The binder, an antibody Fv, covers a mostly helical surface of a TfoX/Sxy family protein from Alphaproteobacteria. Hydrophobic and charged side chains lie close together there, alongside a loop and a short strand.

Target sequence: MGTSDSVKILAERVRAIIDKPTVVKRMFGGLTFMLNGNMLCCISTKGLMARVGAAAEADALTRPFATRCLGAGRPMAGFILVDHRGVASDTDLRIWVELALDYVGNLPPKKPKTRKTSPHKPEMTTRTSRKVS

Starting design: VH: DVQLQESGPSLVKPSQTLSLTCSVTGDSITDRASSWIRKFPGNRLEYMGFVKNEGEIIYNPSLKSRISITRDTSKNQYYLDLNSVTTEDTATYYCANGALEYWGQGTLVTVSA VL: DIVLTQSPATLSVTPGNSVSLSCRASQSVYKNLHWYQQKSHESPRLLIKYASTLESGIPSRFSGSGSGTDFTLSINSVETEDFGMYFCQQSFSPPTTFGGGTKLEIK

Structure prediction before any mutation:
């Protein structure tokens, strides 16, 4: 059972919840969902990193299996790492993803940097209606 | 399957310290945040503070000068100390996990001369 | 501190009828609003978390809705075991605060 399989499975579960267009990139040590240029969440072998925002951080840390994210050994304000056990159920995963959507969905879009002179690949968006099957 | 139980005195004199214990079974206090809540006469609930699974403590600012929350992970217990109590601290005290999903039965503490 | 105002303070209902309980926040709490039931001589019981997510083991006649500042707990076809106090609680901005409660009583 490879690490990449568990990451792919969790990423598919997350994609099924998101009802807004997102772009998936390899960032922050995993598969990162971007919403309007802002990091929404990242799936790695450690579980789910969710951007809930600094105001929601205290609540998030009361939840089972939730800890502060560290970047270069320092706390990343507004980012919560949720162990796989904390997102095992679809109900719990949805709570985390929706917390992130509520925060990140209200952030201003990030302006493209100099190396982005064309639109993102819009066909890589995630939808809440599930991928067509 | 998770159970929380408060224990401690039911009567405390003004100016003394109110000390309560929460005993937890069916879960480890190192896996989830642990909290204290109280309910005053008249049904007003107040969140007092919590200790995170890794040990960081966060207090309600209104109590910060008087409250201490500690724990003993080997006994799977956590504790409330509320200093310098007055009759206004008379309430039913509950322990609960940090997300307030599981609550103890509550213990009435009366502060009276 | 975020103030949660619950209304009505008391709601009288005949079993079998449906009711809605209101919780209004003094500022946006997004979806970080939770509902509890407390019957006489019992501890609070979590019913709804994050505005609309039903806690495991809670009957489906309970439902929650709302976001931002206005939230509603609905009980479809009230049963006799539902009488008691109902509290909302916000977890968006420290300190965590509770509403003053709505007493649901038999008419």
């Amino acid at each position: 059972m490879g690490t990449s399989d568990s990451v792919k499975i969790l990423a598919e579960r997350v994609r099924a919840i998101i009802d807004k267009p997102t772009v998936v990139k390899r960032m922050f040590g995993g598969l990162t969902f971007m919403l309007n240029g802002n990091m929404l969440c990242c799936i790695s072998t450690k579980g789910l990193m969710a951007r809930v925002g600094a105001a929601a951080e205290a609540d998030a840390l009361t939840r089972p299996f939730a800890t502060r994210c560290l970047g270069a050994g320092r706390p990343m304000a507004g980012f919560i790492l949720v162990d796989h056990r904390g997102v095992a159920s679809d109900t719990d995963l949805r709570i985390w993803v929706e917390l992130a959507l509520d925060y990140v969905g209200n952030l201003p879009p990030k302006k493209p940097k100099t190396r982005k002179t064309s639109p993102h690949k819009p066909e890589m968006t995630t939808r809440t209606s599930r991928k067509v099957s | 399957d998770v159970q929380l139980q408060e224990s401690g005195p039911s009567l405390v004199k003004p100016s003394q310290t109110l000390s309560l214990t929460c005993s937890v079974t069916g879960d480890s206090i190192t896996d989830r945040a642990s909290s204290w809540i109280r309910k005053f006469p008249g049904n007003r609930l107040e969140y007092m503070g919590f200790v995170k699974n890794e040990g960081e403590i966060i207090y309600n600012p209104s109590l910060k000068s008087r409250i201490s929350i500690t724990r003993d992970t080997s006994k799977n217990q956590y504790y409330l100390d509320l200093n310098s109590v007055t009759t206004e601290d008379t309430a039913t005290y509950y322990c609960a996990n940090g997300a307030l999903e599981y609550w103890g039965q509550g213990t009435l503490v009366t502060v009276s001369a | 501190d975020i103030v949660l105002t619950q209304s009505p303070a008391t709601l009288s209902v005949t079993p079998g009828n449906s009711v809605s309980l209101s919780c209004r926040a003094s500022q946006s709490v997004y979806k970080n609003l939770h509902w509890y039931q407390q019957k006489s001589h019992e501890s609070p019981r979590l019913l709804i978390k994050y505005a609309s997510t039903l806690e495991s083991g809670i009957p489906s006649r309970f439902s929650g809705s709302g976001s931002g500042t206005d939230f509603t707990l609905s009980i479809n076809s009230v049963e006799t075991e539902d009488f008691g106090m109902y509290f909302c609680q916000q977890s968006f901005s420290p300190p965590t605060t509770f509403g003053g409660g709505t007493k649901l009583e038999i008419k």

Numbering is sequential along each chain. Binder residues carry a heavy-chain or light-chain label, and all others belong to the target. Initially, the heavy chain lies over L61 to P64 and reaches R68, while the light chain spans A55, D59, R63, I95 and L99. All structures and binding effects here are computed rather than measured, and may be mistaken.

## Variant 1

The starting design is the first template, and it receives heavy-chain F50L and A99D with light-chain Y30I and S91F. The old heavy-chain residues rest against T62 and R63, respectively. The tyrosine grazes D102 and N106, and the serine, in CDR-L3, hydrogen-bonds to D59.

This variant comes out far behind in the prediction. It has no reliable placement on the target, so contacts cannot identify the cause.

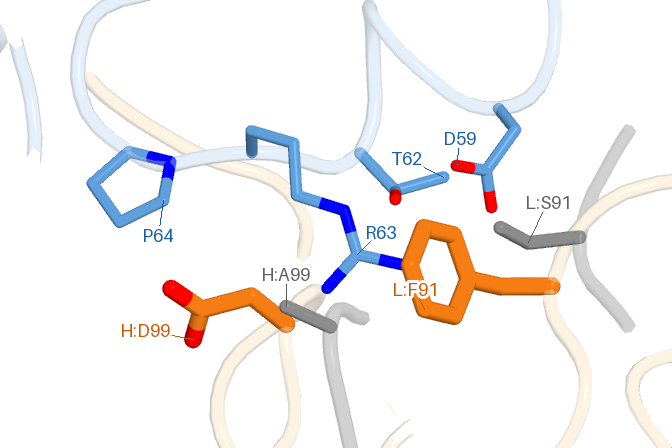
Light-chain S91F and heavy-chain A99D near D59, T62 and R63, with old side chains gray, new ones orange and target residues blue. The close-ups each come from a single predicted structure, whose polar contacts are dashed; a bond that most other predictions lack is treated as absent in the text.

## Variant 2

Light-chain Y30R replaces the CDR-L1 tyrosine that skims D102 and N106. Light-chain F92Y adds a hydroxyl to the CDR-L3 ring lying against A55.

The pair comes out ahead in the prediction and is carried forward. The arginine lies along D102, forming a salt bridge to its side chain and a hydrogen bond to its backbone. The new tyrosine stays on A55, while heavy-chain K52 leaves L61. Charge pairing is the likelier source of the gain, though neither replacement is tested alone.

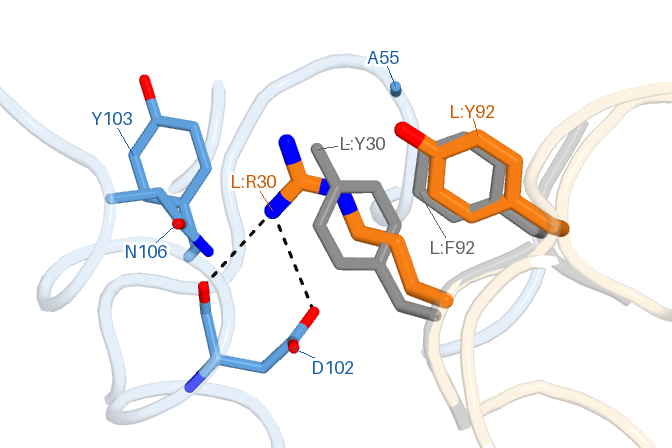
Light-chain Y30R and F92Y with target A55, D102, Y103 and N106.

## Variant 3

Heavy-chain A99P changes a CDR-H3 alanine that now just brushes T62. Light-chain K49W replaces a framework lysine that touches I95 and sits near the similarly charged R63.

The prediction puts this variant ahead, making it the template. In a shifted pose, the proline meets R63 and the tryptophan spreads across D59, A60, R63, I95 and L99. Light-chain K31 takes over the salt bridge to D102, and heavy-chain E56 and E101 lose theirs to R68 and R63. A stiffer loop, broader packing or less repulsion may outweigh those losses.

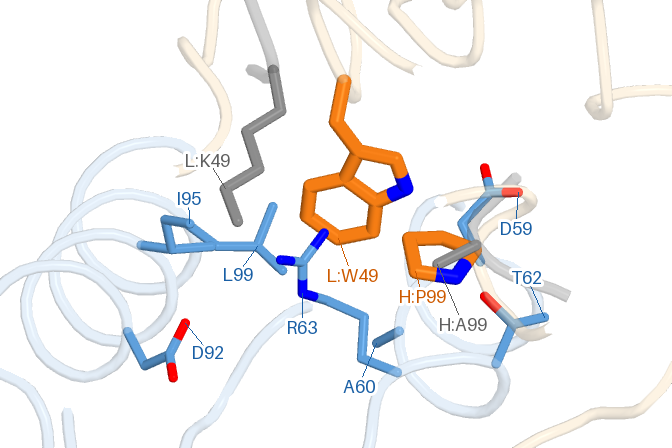
Light-chain K49W and heavy-chain A99P among target D59, T62, R63, I95 and L99.

## Variant 4

Heavy-chain R32Y replaces a CDR-H1 arginine resting on P64. Light-chain N32Y replaces a CDR-L1 asparagine that hydrogen-bonds to D59 and the backbone of A55.

The result is about level in the prediction, so the template stays. The pose moves, with the heavy-chain tyrosine on P64 and the light-chain tyrosine against A56, D59 and L99. Light-chain R30 regains its salt bridge to D102, but the heavy chain loses bonds to F65, A66 and R68. The gains and losses plausibly cancel.

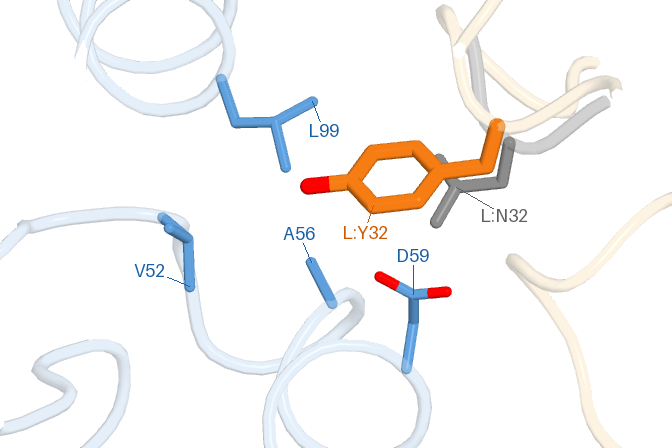
Light-chain N32Y near target A56, D59 and L99, with the old binder laid onto the new pose.

## Variant 5

Heavy-chain R32D and A33N alter the residues touching P64 and T62. Light-chain H34Y and S91N both face D59, which the histidine grazes and the serine engages through a hydrogen bond.

Together they fall far behind in the prediction, and no dependable pose emerges. Larger side chains may crowd D59 or T62, but the charge reversal could also contribute.

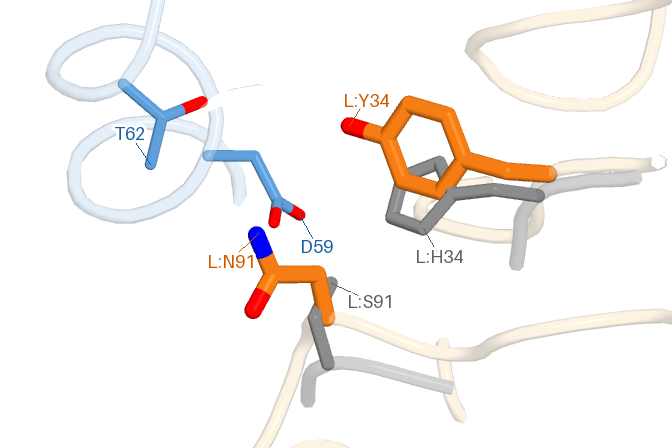
Light-chain S91N and H34Y near target D59 and T62, with the variant laid onto the earlier design's pose.

## Variant 6

Light-chain W49Y shrinks the ring system spanning D59, A60, R63, I95 and L99. Next door in CDR-L2, light-chain Y50F removes the hydroxyl from a ring touching A56 and L99.

In the prediction, this variant lands far behind. Its placement is uncertain, leaving the cause open. The missing hydroxyl, which bonds to D59 in the starting design, is one candidate. Simply keeping both positions aromatic appears insufficient.

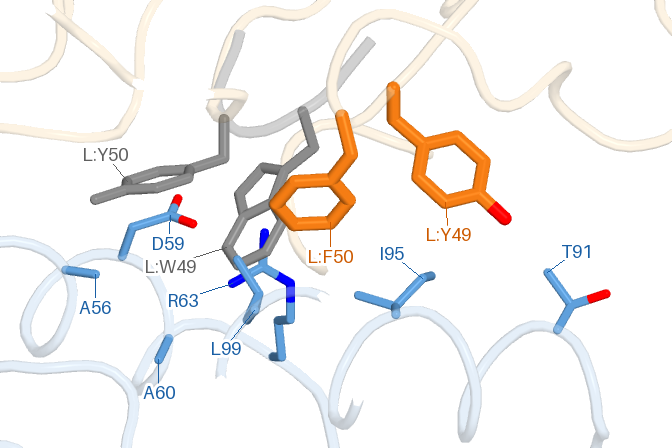
Light-chain W49Y and Y50F beside target A56, D59, R63, I95 and L99.

## Variant 7

Heavy-chain D31Y changes a CDR-H1 residue that lies against F65 and shares a backbone hydrogen bond with it. Heavy-chain G98V and P99K replace a glycine lightly touching T62 and P64 and the proline on R63. Light-chain S91K replaces the serine bonded to D59.

The set comes out far behind in the prediction, without a trustworthy pose. Lysine could in principle pair with D59, but added bulk, or another positive charge near R63, may cost more.

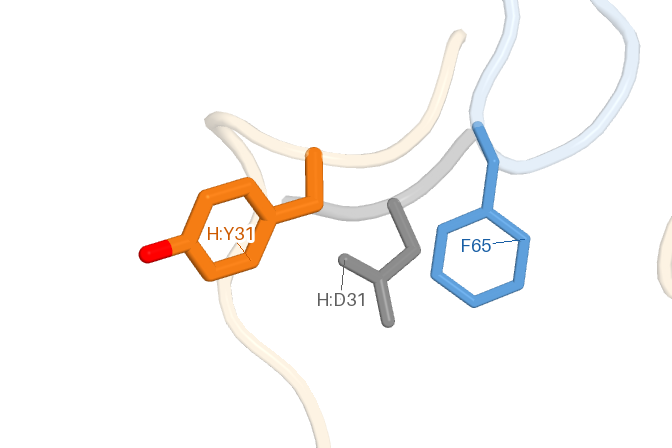
Heavy-chain D31Y beside target F65.

## Variant 8

Heavy-chain P99A returns the proline on R63 to alanine. Light-chain S56A trims a CDR-L2 serine that only just reaches T91.

The prediction leaves this pair far behind and settles on no clear pose. Because the serine is peripheral, losing the proline's rigidity is the more plausible cause. Earlier templates accommodate alanine here, however, so any need for proline would depend on its surroundings.

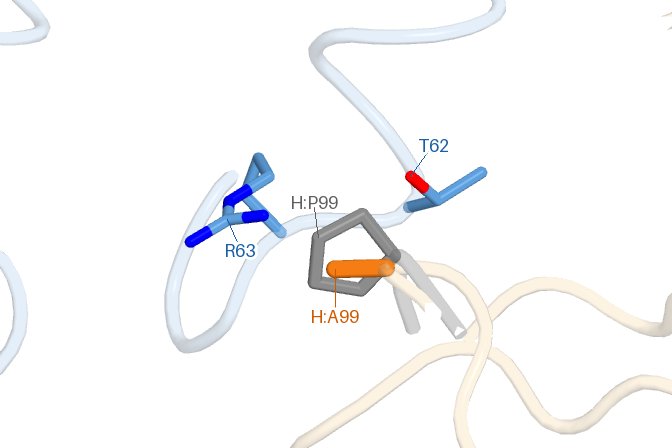
Heavy-chain P99A next to target T62 and R63.

## Variant 9

Heavy-chain P99H puts histidine in place of the proline against R63. Light-chain N32G removes the side chain that hydrogen-bonds to D59 and the A55 backbone.

This combination finishes far behind in the prediction. Histidine still contacts R63 and light-chain Y92 picks up A55, but glycine hardly reaches D59. The lost hydrogen bonds probably matter, and both replacements may loosen their loops.

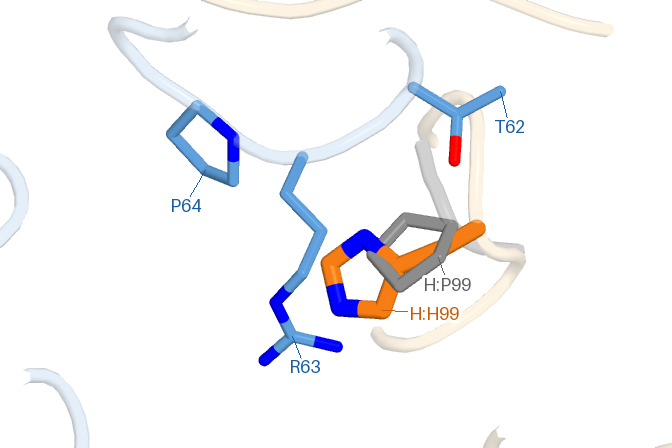
Heavy-chain P99H with target T62, R63 and P64.

## Variant 10

Heavy-chain P99N swaps the proline on R63 for a polar amide. Light-chain S91L exchanges the serine bonded to D59 for a larger, hydrophobic residue.

The variant ends up far behind in the prediction and cannot be placed with confidence. Leucine's side chain offers no hydrogen bond to a carboxylate, a plausible penalty that cannot be separated from the loss of proline.

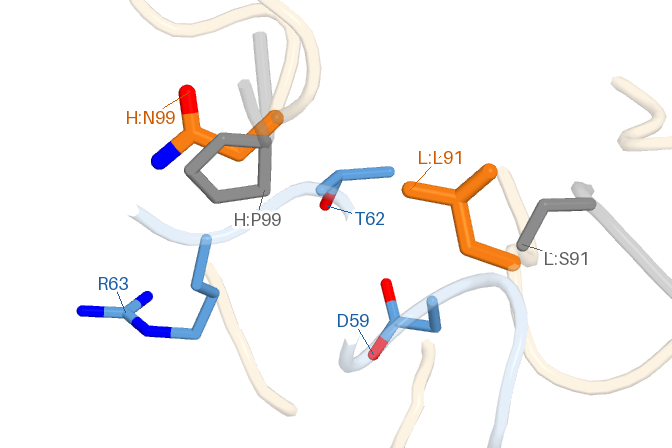
Light-chain S91L and heavy-chain P99N near target D59, T62 and R63.

## Variant 11

Heavy-chain R32Y and light-chain N32Y return, replacing the arginine on P64 and the asparagine bonded to A55 and D59. Light-chain W49K removes the tryptophan stretching from D59 and R63 to I95 and L99. Light-chain T96S changes a CDR-L3 residue with no lasting target contact.

These come out ahead in the prediction, and all enter the template. The tyrosines make the same contacts as in variant 4, the lysine touches I95 near R63, and the serine has no steady partner. As the pose shifts, heavy-chain A33 and K52 gain hydrogen bonds to the backbones of T62 and L61, and heavy-chain F50 meets T62. Heavy-chain N53 and E54 lose their bonds to A66 and R68.

Since the tyrosines alone come out level, the gain seems to require light-chain W49K, light-chain T96S or both. Removing the tryptophan may let the tyrosine-bearing binder settle more closely around T62.

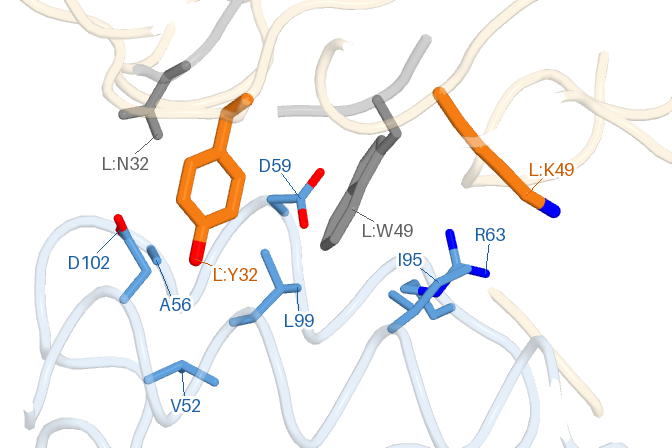
Light-chain W49K and N32Y among target A56, D59, R63, I95 and L99.

## Variant 12

Heavy-chain A33M and F50I change residues that sit against T62, the alanine also bonding to it backbone to backbone. Light-chain R30D reverses the charge paired with D102. Light-chain Y50K replaces a tyrosine that now hydrogen-bonds to D59 and R63 and covers I95 and L99.

The prediction places this variant far behind. In an altered pose, methionine reaches T62, R63 and P64 but lacks the backbone bond, and isoleucine has no stable contact. Aspartate touches A55 instead of D102, while lysine merely skims D59 and L99. Heavy-chain D31 also loses its bond to F65. Lost aromatic packing, disturbed backbone pairing and repulsion from D102 could all contribute.

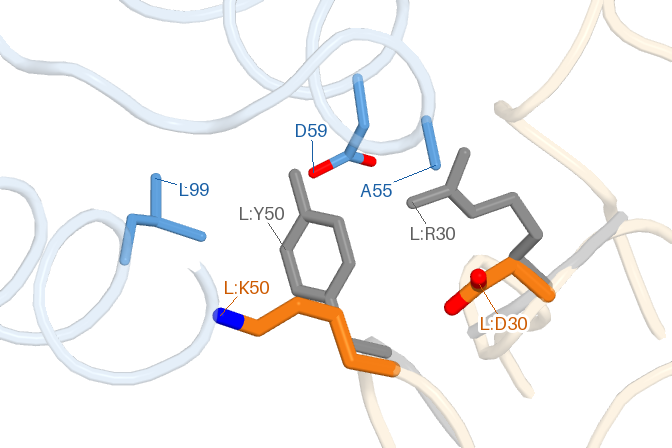
Light-chain Y50K and R30D near target A55, D59 and L99, with the old binder laid onto the new pose.

## Variant 13

Light-chain S91H and Y92W enlarge neighbors in CDR-L3. The serine hydrogen-bonds to D59, and the tyrosine lies over A55 and A56.

The pair comes out far behind in the prediction. Both new residues keep those contacts, so the local interactions do not explain the drop. Elsewhere, heavy-chain A33 loses its backbone bond to T62, heavy-chain E56 leaves L61, and light-chain Y50 loses its hydrogen bond to R63. The extra bulk may disturb the wider fit.

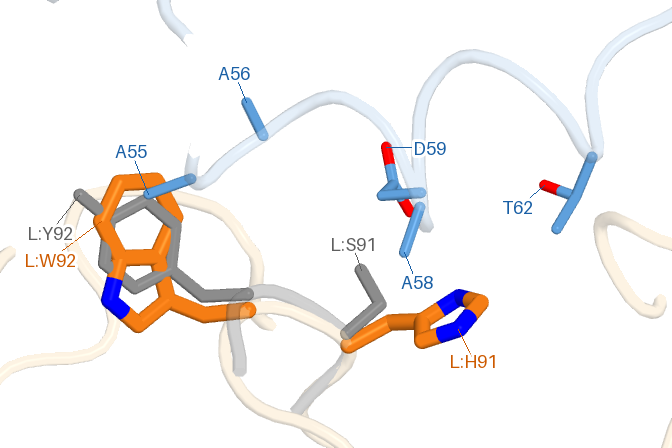
Light-chain S91H and Y92W with target A55, A56, A58, D59 and T62.

## Variant 14

Heavy-chain D31Y replaces the partner of F65, and light-chain R30P removes the arginine paired with D102. Light-chain Y32R and Y50R replace rings that both contact D59 and L99, the first also reaching A56 and the second R63 and I95.

This set trails far behind in the prediction, with no reliable pose to inspect. Arginines may suit the acidic D59 yet substitute poorly for rings on its hydrophobic neighbors, and proline cannot form the salt bridge.

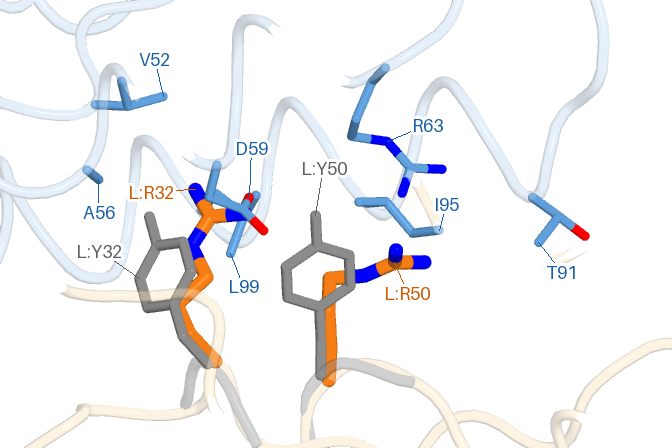
Light-chain Y50R and Y32R near target D59, R63, I95 and L99, with the variant laid onto the earlier design's pose.

## The resulting design

Variant 11 is the best overall and comes out far ahead of the start in the prediction, with a confidently modelled interface. It carries heavy-chain R32Y and A99P and light-chain Y30R, N32Y, F92Y and T96S. Light-chain position 49 is back to its original lysine.

Final design: VH: DVQLQESGPSLVKPSQTLSLTCSVTGDSITDYASSWIRKFPGNRLEYMGFVKNEGEIIYNPSLKSRISITRDTSKNQYYLDLNSVTTEDTATYYCANGPLEYWGQGTLVTVSA VL: DIVLTQSPATLSVTPGNSVSLSCRASQSVRKYLHWYQQKSHESPRLLIKYASTLESGIPSRFSGSGSGTDFTLSINSVETEDFGMYFCQQSYSPPSTFGGGTKLEIK

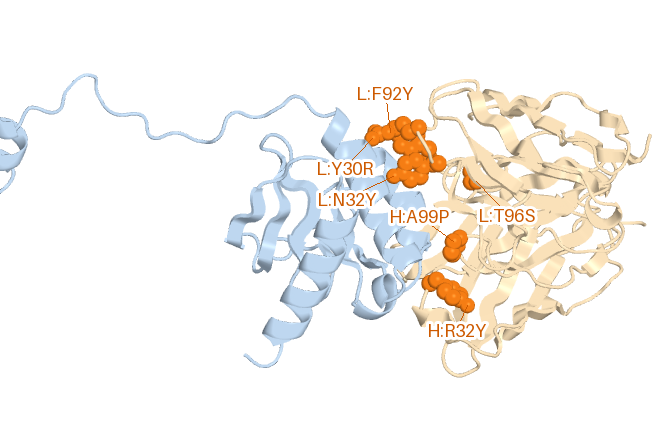
The whole final complex, with the target pale blue, the binder pale orange and side chains that differ from the start as orange spheres.

## What the predictions favor

On the helices, the predictions favor aromatic cover combined with hydrogen bonds to D59. Light-chain Y32, Y50 and Y92 between them cover A55, A56, I95 and L99, while light-chain Y50 and S91 bond to D59. A positive side chain, here light-chain R30, suits D102.

Along the stretch from L61 to R68, they favor a close fit to the target's backbone, with hydrogen bonds from the backbones of heavy-chain D31 and A33 and from heavy-chain K52. Heavy-chain Y32, F50 and P99 set their rings against T62 to P64, and the acidic heavy-chain E56 and E101 pair with R68 and R63.

The predictions argue against enlarging light-chain S91, replacing light-chain Y50 or giving up heavy-chain P99. Every variant that does so falls far behind, although each also carries other replacements. Broad contact at light-chain position 49 appears optional, since lysine serves there despite the nearby R63. The favored binder keeps a small hydroxyl side chain at D59, tyrosines on the hydrophobic surface around it, and complementary charges at D102 and R68.